Researcher: The target is a bacterial NADPH azoreductase from Pseudomonadota, and the site is a patch where a helix meets strands and loops. The binder is a nanobody, with each chain numbered sequentially rather than by an antibody scheme.

The target sequence is MTEITAAMLVGSLRTGSINQRLARAIARYAPDTLRFRWIEMQDMPFYNGDLEVDRPAAVRAFVAAMQEVEAACIVTPEYNRSIPALLKNAIDWGSKPAAENVWRDRVIAMTGASPGGIGTAVGQQHLRQILAIQSATVLPGETYISFKTPDMIAEDGEIADPEVRAFIAGFAARFAALALRMR

The starting nanobody is EVQLLESGGGLVQPGGSLRLSCAASGRTSSVRVMGWFRQAPGKGREFVATIYVYSGTAYYGDSVKGRFTISRDNSKNTAYLQMNSLRAEDTAVYYCAATKRPGDGLEDPDHYQYWGQGTQVTVSS

Folding the sequences together gives this model.
């Protein structure tokens, strides 16, 4: 079987989020070898080492969901030149305890969208540093999305411009190819 | 590699119970999913049950839901299939299967990399 099941992790919760739209576009234009499961991060309390002995139900659910997928795609806004607290908290919880680290040796792709020209580039550099200590296998090449118009990607992920569509499809294809190579 | 050895099959009356075991040996730390399939004479392999080794999440075929339970003892690298309320149509050779690849498609036998030799279950008066 060549099918890959990957997590889709979106760092923005807000309604109408351009990063939610980008995530839907990635899933929409992914090759047929790549399917996504959306994994929620919002219900986990802030990481606290005292909670490790009896992890909250939302944390156990997150870890289980990550253990049931092969790879992960992270789509994140840039908050204060970094990643959102939501995403950092999920990374912290998924890294503990070390024996159950859900990031280690996992093929991970990252991207993100902003309205301005930064395209979440600075936040992505922080994310690369964070994932490096987790020993993740991060897709090489940088993908920064600038939303030049408000409707560049529709709410359901549809992209009218064929060059933009091809760019997003190319990212998804490279992610799928890396995941297959690393099997 | 990974080797799988089934045990626990046999003859049982309708309404009875059996517990199948599948012991894994070899490079078992790489196994992410274990499951059971069955094959009645003249039929293809039918999905019975599967379990994620680390999370414990289990899935069942429609014909066995509520009657069969899959579990795993990680300290023994062994998966179990508790079969209750057995019926004549449960008569089949039961095969243990395993794979290193989590994800969708676990009901498809082609998803699994390792197979046991099978154990016969016969439900008969």
């Amino acid at each position: 079987m060549t099918e890959i099941t990957a997590a889709m992790l979106v760092g923005s919760l807000r309604t109408g989020s351009i990063n939610q739209r980008l995530a839907r576009a990635i899933a929409r234009y992914a090759p047929d070898t790549l399917r996504f499961r959306w994994i929620e991060m919002q219900d986990m309390p802030f990481y606290n080492g005292d909670l490790e002995v009896d992890r909250p139900a939302a944390v156990r659910a997150f870890v289980a969901a990550m253990q049931e997928v092969e790879a992960a795609c992270i789509v994140t806004p840039e908050y204060n030149r970094s990643i959102p607290a939501l995403l950092k908290n999920a990374i912290d919880w998924g890294s503990k305890p070390a024996a159950e680290n859900v990031w280690r040796d996992r093929v991970i792709a990252m991207t993100g969208a902003s309205p301005g020209g930064i395209g979440t580039a600075v936040g992505q550099q922080h994310l690369r540093q964070i994932l490096a200590i987790q020993s993740a296998t991060v897709l090489p090449g940088e993908t920064y999305i600038s939303f030049k118009t408000p409707d560049m990607i529709a709410e359901d992920g549809e992209i009218a411009d064929p060059e933009v569509r091809a760019f997003i499809a190319g990212f998804a294809a490279r992610f799928a190819a890396l995941a297959l190579r690393m099997r | 590699e990974v080797q799988l050895l089934e045990s626990g099959g046999g003859l049982v009356q309708p309404g009875g119970s059996l517990r199948l075991s599948c012991a894994a040996s070899g490079r078992t730390s790489s196994v992410r999913v274990m499951g059971w399939f069955r094959q009645a004479p003249g039929k293809g392999r039918e999905f019975v049950a599967t379990i994620y080794v680390y999370s414990g999440t289990a899935y069942y075929g429609d014909s066995v839901k509520g009657r069969f339970t899959i579990s795993r003892d990680n300290s023994k690298n062994t998966a179990y299939l508790q079969m209750n309320s057995l019926r004549a149509e449960d008569t089949a050779v039961y095969y243990c299967a395993a794979t290193k690849r989590p994800g969708d498609g676990l009901e498809d036998p082609d998803h699994y990399q390792y197979w046991g030799q099978g154990t016969q279950v016969t439900v008969s008066s």

How do they meet?

Modeller: Every structure and binding effect here is computed, not measured. In CDR2, the binder's Y52, S55 and T57 lie against the target's E68, with S55 and T57 hydrogen-bonding to it and S55 also touching A64. In CDR3, R101 rests on the target's R183, P102 on E68 and V69, and G103 makes a backbone-to-backbone hydrogen bond with E68. The binder's D104 forms a salt bridge with R37 and a backbone hydrogen bond to T5, close to the like-charged E3.

Researcher: Each mutant is compared with the best design so far, the incumbent. Is complex formation predicted to be favoured or disfavoured by S55K with T57N?

Modeller: Strongly disfavoured. Both original hydroxyl residues hydrogen-bond to the target's E68, and the mutant has no reliable pose. Lysine might seem to suit a glutamate, but may be too long here. Either substitution could be responsible.

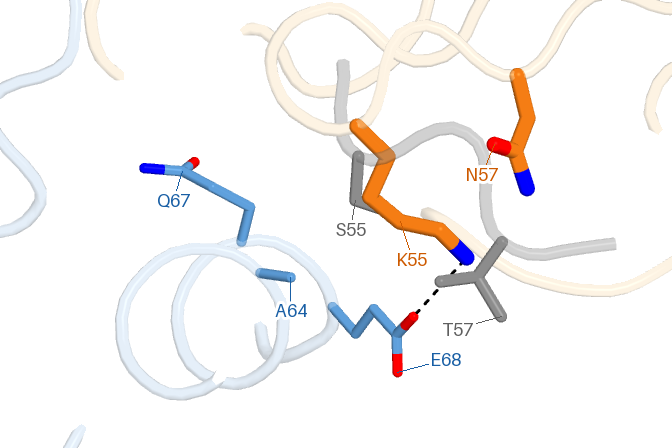
S55K and T57N near the target's A64, Q67 and E68, with old side chains gray, new ones orange and target residues blue. These views use one predicted model apiece and draw its polar contacts as dashes; the discussion ignores those that don't recur across predictions.

Researcher: Is the K100R version, in CDR3, expected to bind better than the incumbent?

Modeller: No, it is predicted to be poorer. Neither side chain holds a steady target contact. Elsewhere, the binder's R32 gains hydrogen bonds to Q67 but nears the target's like-charged R106, and S55 stops packing on E68. Any cost seems indirect.

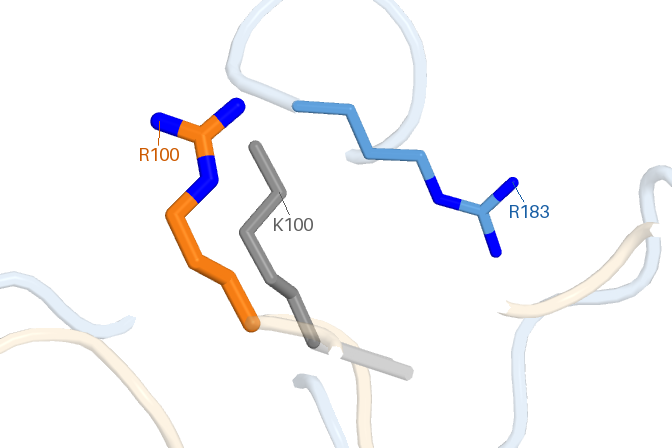
K100R with the target's R183.

Researcher: Does T57R with P102K weaken or strengthen modelled binding?

Modeller: It weakens it greatly. The threonine's hold on the target's E68 and the proline's fit against E68 and V69 give way to an uncertain placement. Long cations may crowd this surface, and losing proline may loosen CDR3.

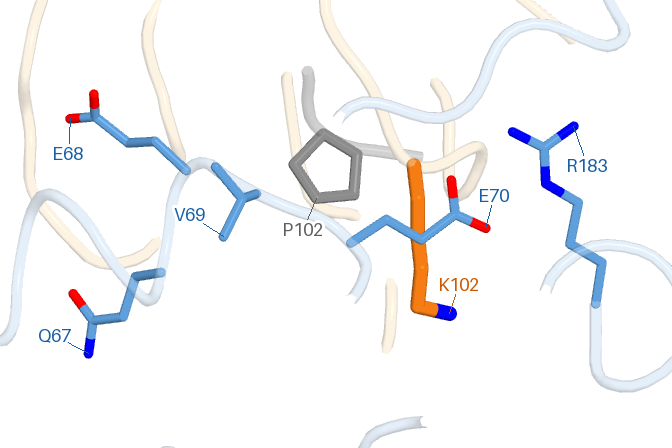
P102K laid onto the earlier design's pose, near the target's E68, V69 and E70.

Researcher: Do the predictions favour D104S?

Modeller: They disfavour it. Serine hydrogen-bonds to the target's E3, but gives up the R37 salt bridge and the backbone bond to T5. The binder's R32 and Y54 pick up contacts around Q67, while S55 and T57 lose packing on E68. Relieving the repulsion from E3 apparently does not repay these losses.

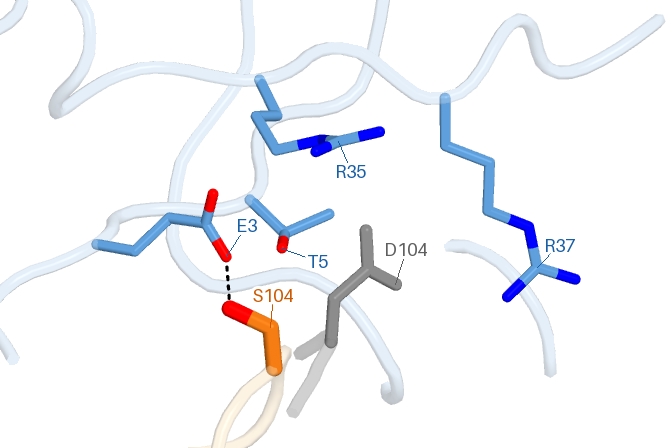
D104S with the target's E3, T5 and R37.

Researcher: Would S55N with P102D make a better binder?

Modeller: No, a far poorer one in the prediction. Both original residues touch the target's E68, and no dependable pose remains. Aspartate would bring negative charge toward E68 and E70, a plausible penalty, though the asparagine may contribute.

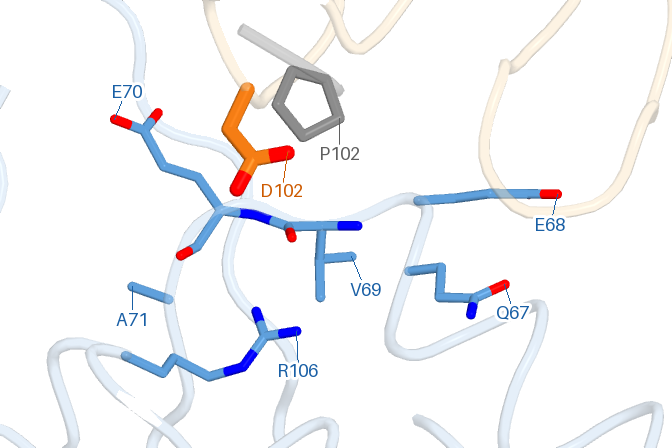
P102D laid onto the earlier design's pose, near the target's E68, V69 and E70.

Researcher: What do G103R and D104R together do to predicted binding?

Modeller: They weaken it sharply. Glycine lets the binder's backbone bond to that of E68, and aspartate pairs with the target's R37. The mutant cannot be placed with confidence, perhaps because one arginine obstructs that close approach and the other repels R37.

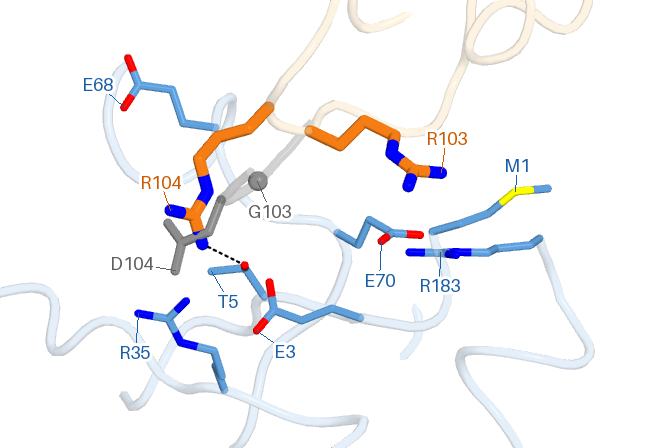
G103R and D104R with the target's E3, T5, R35 and E68.

Researcher: Is the modelled complex favoured or disfavoured by T57H with T99S?

Modeller: Favoured, so this becomes the incumbent. Histidine keeps the hydrogen bond and packing with the target's E68, while position 99 has no steady contact either way. The binder's Y54 now meets Q67 and P102 reaches E70, although S55 loses its packing on E68. The ring may seat CDR2 better, but this pair alone cannot assign credit.

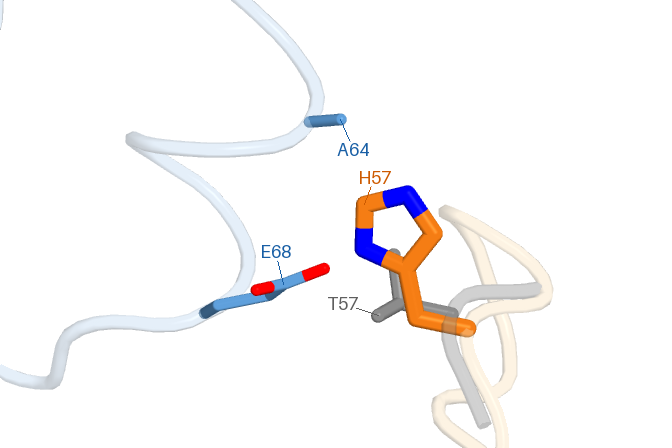
T57H with the target's A64 and E68.

Researcher: Is the D104E version predicted to beat that incumbent?

Modeller: No, it is the poorer binder by prediction. Glutamate retains the salt bridge with the target's R37 but loses the backbone bond to T5. Charge alone seems insufficient, and the extra methylene may displace the loop.

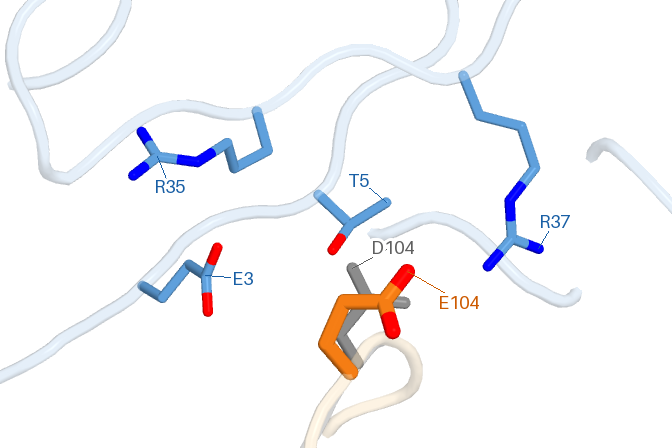
D104E with the target's T5 and R37.

Researcher: Does Y54N with D104Q weaken or strengthen computed binding?

Modeller: It weakens it. Asparagine still touches the target's Q67, as tyrosine does. Glutamine keeps the backbone bond to T5 but loses the R37 salt bridge. That is the likelier cause, though removing the aromatic ring could matter too.

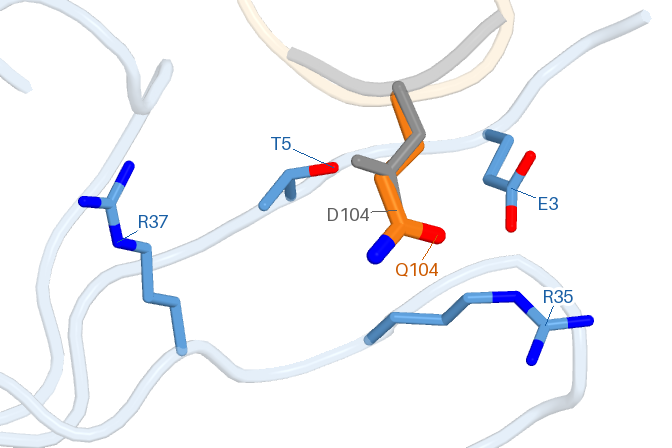
D104Q with the target's T5 and R37.

Researcher: How is complex formation expected to respond to S55L with D104R?

Modeller: It is heavily disfavoured, with no trustworthy pose. Leucine cannot replace serine's hydrogen bond to the target's E68 and adds bulk beside A64. Arginine again puts positive charge where aspartate pairs with R37. Either could be enough.

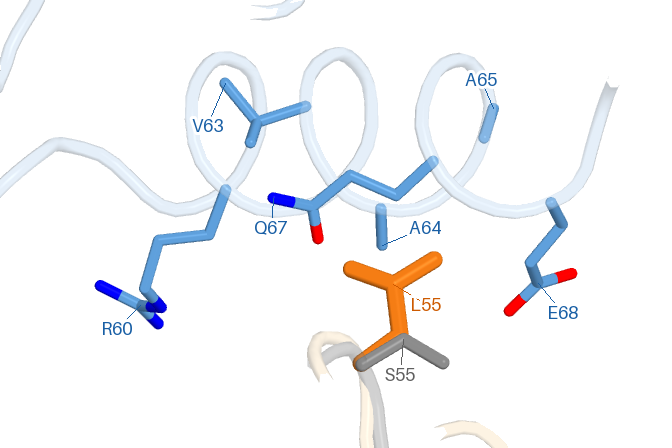
S55L laid onto the earlier design's pose, near the target's A64 and E68.

Researcher: Is Y52D with D104Q a better predicted binder?

Modeller: No, it is far poorer. Tyrosine's packing on the target's E68 is exchanged for a like charge, the R37 partner is neutralised, and the pose becomes uncertain. The earlier mutant containing D104Q keeps a pose, which casts suspicion on Y52D.

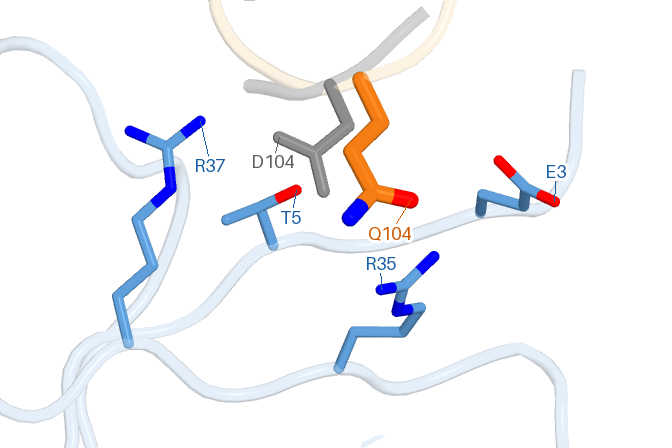
D104Q laid onto the earlier design's pose, near the target's T5 and R37.

Researcher: Does G103K with H111G weaken or strengthen binding in the model?

Modeller: It weakens it severely, and no convincing arrangement emerges. The binder's H111 has no steady contact in the incumbent, whereas G103 bonds to the backbone of E68. Crowding at 103 is the simpler inference, although a new glycine could also unsettle CDR3.

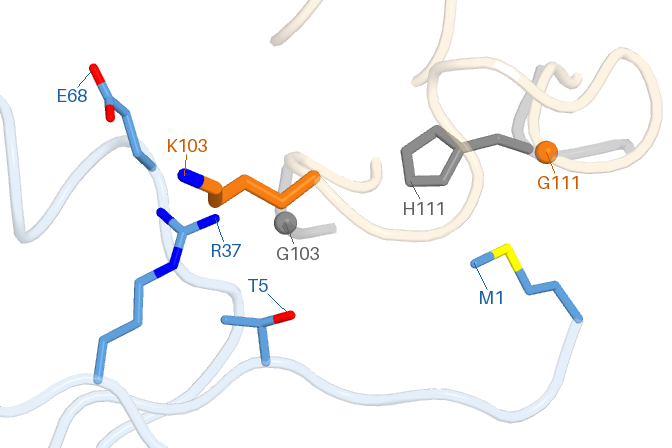
G103K and H111G laid onto the earlier design's pose, near the target's M1, T5, R37 and E68.

Researcher: Is association predicted to be favoured by Y52I with D110N?

Modeller: No, strongly disfavoured. The binder's Y52 lies against E68, while D110 only grazes the target's M1. The mutant has no well-defined pose, possibly because branched isoleucine cannot stand in for a flat ring. D110N is not separately tested.

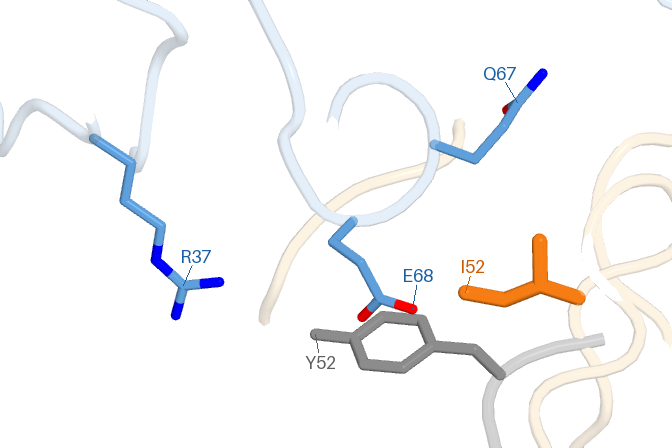
Y52I with the target's R37, Q67 and E68.

Researcher: Would V53L with Y54F be expected to outdo the incumbent?

Modeller: Yes, it is the better predicted binder and takes over. Position 53 makes no steady target contact before or after. Where tyrosine touches only Q67, phenylalanine spreads across the target's V63, A64, Q67 and E100. A ring suits that partly nonpolar helix face, though leucine may help position it.

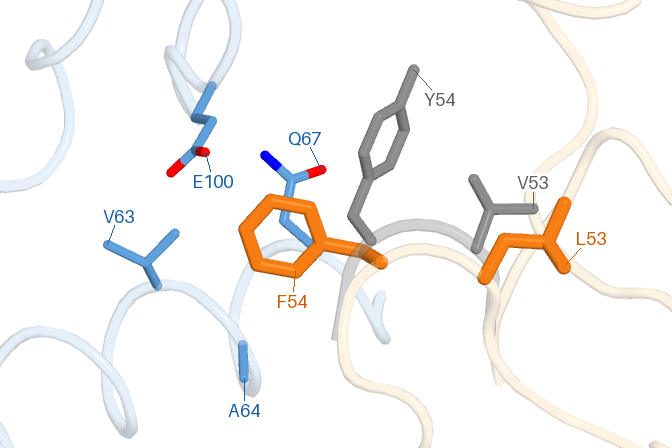
V53L and Y54F with the target's V63, A64, Q67 and E100.

Researcher: Which way does D104N with H111V move predicted binding?

Modeller: It weakens it. Asparagine hydrogen-bonds to the target's E3 and R37, packs on T5 and keeps the backbone bond, but cannot form a salt bridge. Valine loses histidine's faint contact with M1. Neutral hydrogen bonds appear a poor substitute for the charge pair, although H111V may share the cost.

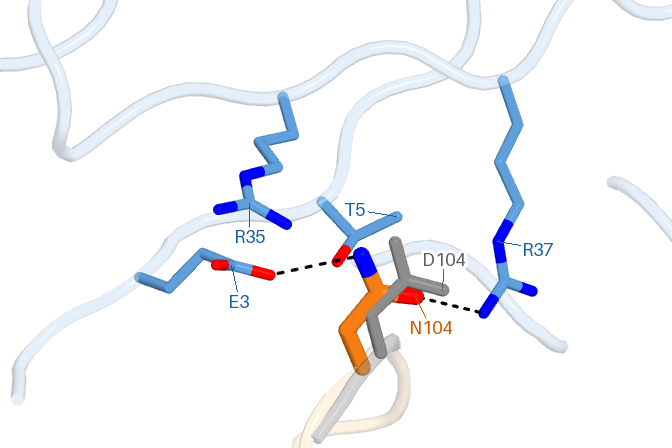
D104N with the target's E3, T5 and R37.

Researcher: Is the computed complex favoured or disfavoured by reverting with H57T?

Modeller: Disfavoured. Threonine still hydrogen-bonds to the target's E68 but, in this background, does not pack against it. This single substitution shows that histidine itself helps, probably by supplying both interactions.

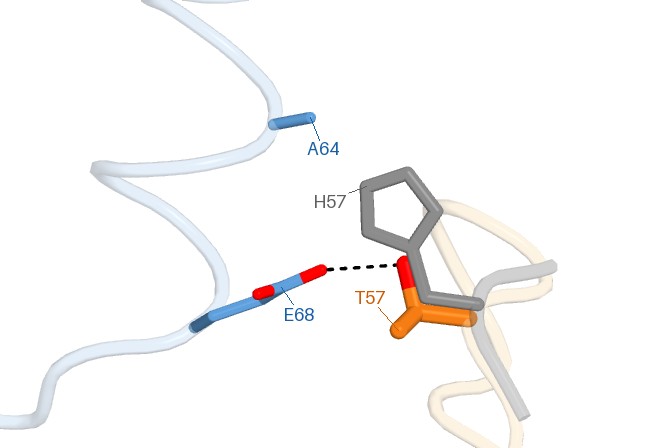
H57T with the target's A64 and E68.

Researcher: Is F54Y with D110E modelled as a better binder?

Modeller: No, they are predicted to be on par, and the incumbent stays. Tyrosine covers the same patch and adds hydrogen bonds to the target's R55 and E100, while position 110 still just brushes M1. The new bonds may merely repay the hydroxyl's lost water contacts. Tyrosine's broad packing here also hints that V53L helps seat the ring.

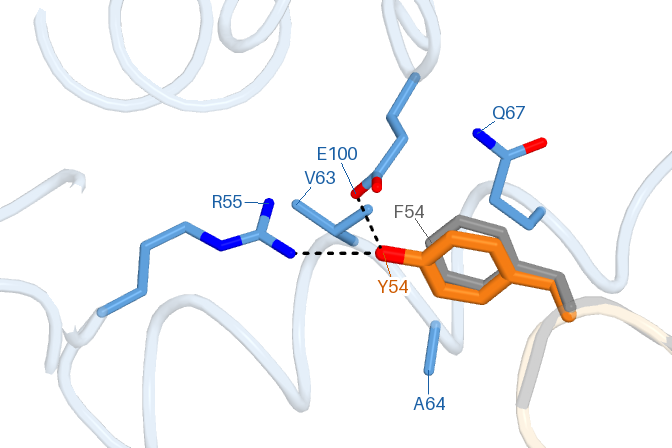
F54Y with the target's R55, V63, A64, Q67 and E100.

Researcher: Does R101I weaken or strengthen predicted binding?

Modeller: It strengthens it, and is kept. Arginine packs on the target's E70 and R183, placing two positive charges close together. Isoleucine keeps that packing and also reaches M1. The gain plausibly comes from removing repulsion and adding nonpolar contact.

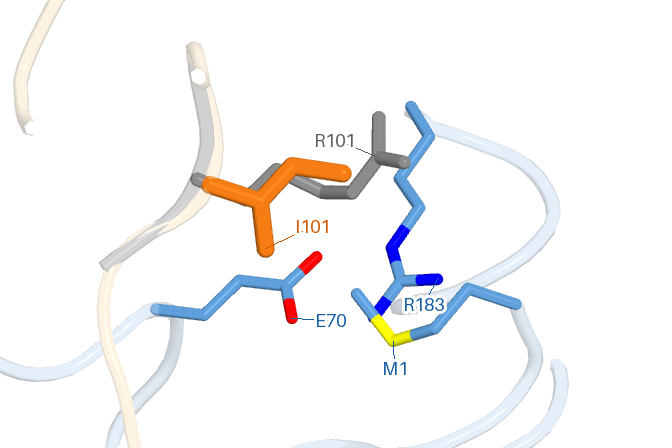
R101I with the target's M1, E70 and R183.

Researcher: Which design is best overall?

Modeller: That one, carrying V53L, Y54F, T57H, T99S and R101I. It is predicted to bind far better than the start, with a confidently modelled interface.

Its sequence is EVQLLESGGGLVQPGGSLRLSCAASGRTSSVRVMGWFRQAPGKGREFVATIYLFSGHAYYGDSVKGRFTISRDNSKNTAYLQMNSLRAEDTAVYYCAASKIPGDGLEDPDHYQYWGQGTQVTVSS

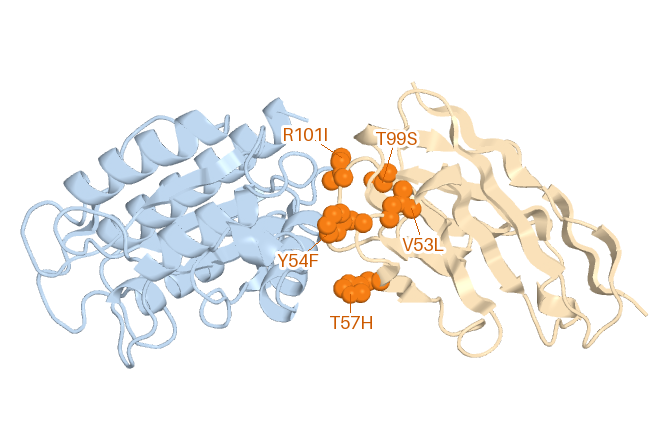
The final complex, with the target pale blue, the binder pale orange and side chains that differ from the start as orange spheres.

Researcher: What does this target want from a binder?

Modeller: The predictions favour surrounding the target's E68 with the binder's Y52 ring, a small hydrogen-bonding S55, a histidine at 57, and P102 and G103 for close packing and backbone pairing. They favour an aromatic residue at 54 across the helix face, and nonpolar isoleucine at 101 between the target's M1, E70 and R183, with the binder's H111 also resting on M1. At 104 they favour aspartate, the only residue tried that combines the R37 salt bridge with the T5 backbone bond.

They argue against arginine beside the target's R183 and against lengthening, neutralising or reversing the charge of the binder's D104. Long cations or extra acids around E68 also fare badly, as does replacing Y52, S55, P102 or G103, though those warnings all rest on paired substitutions.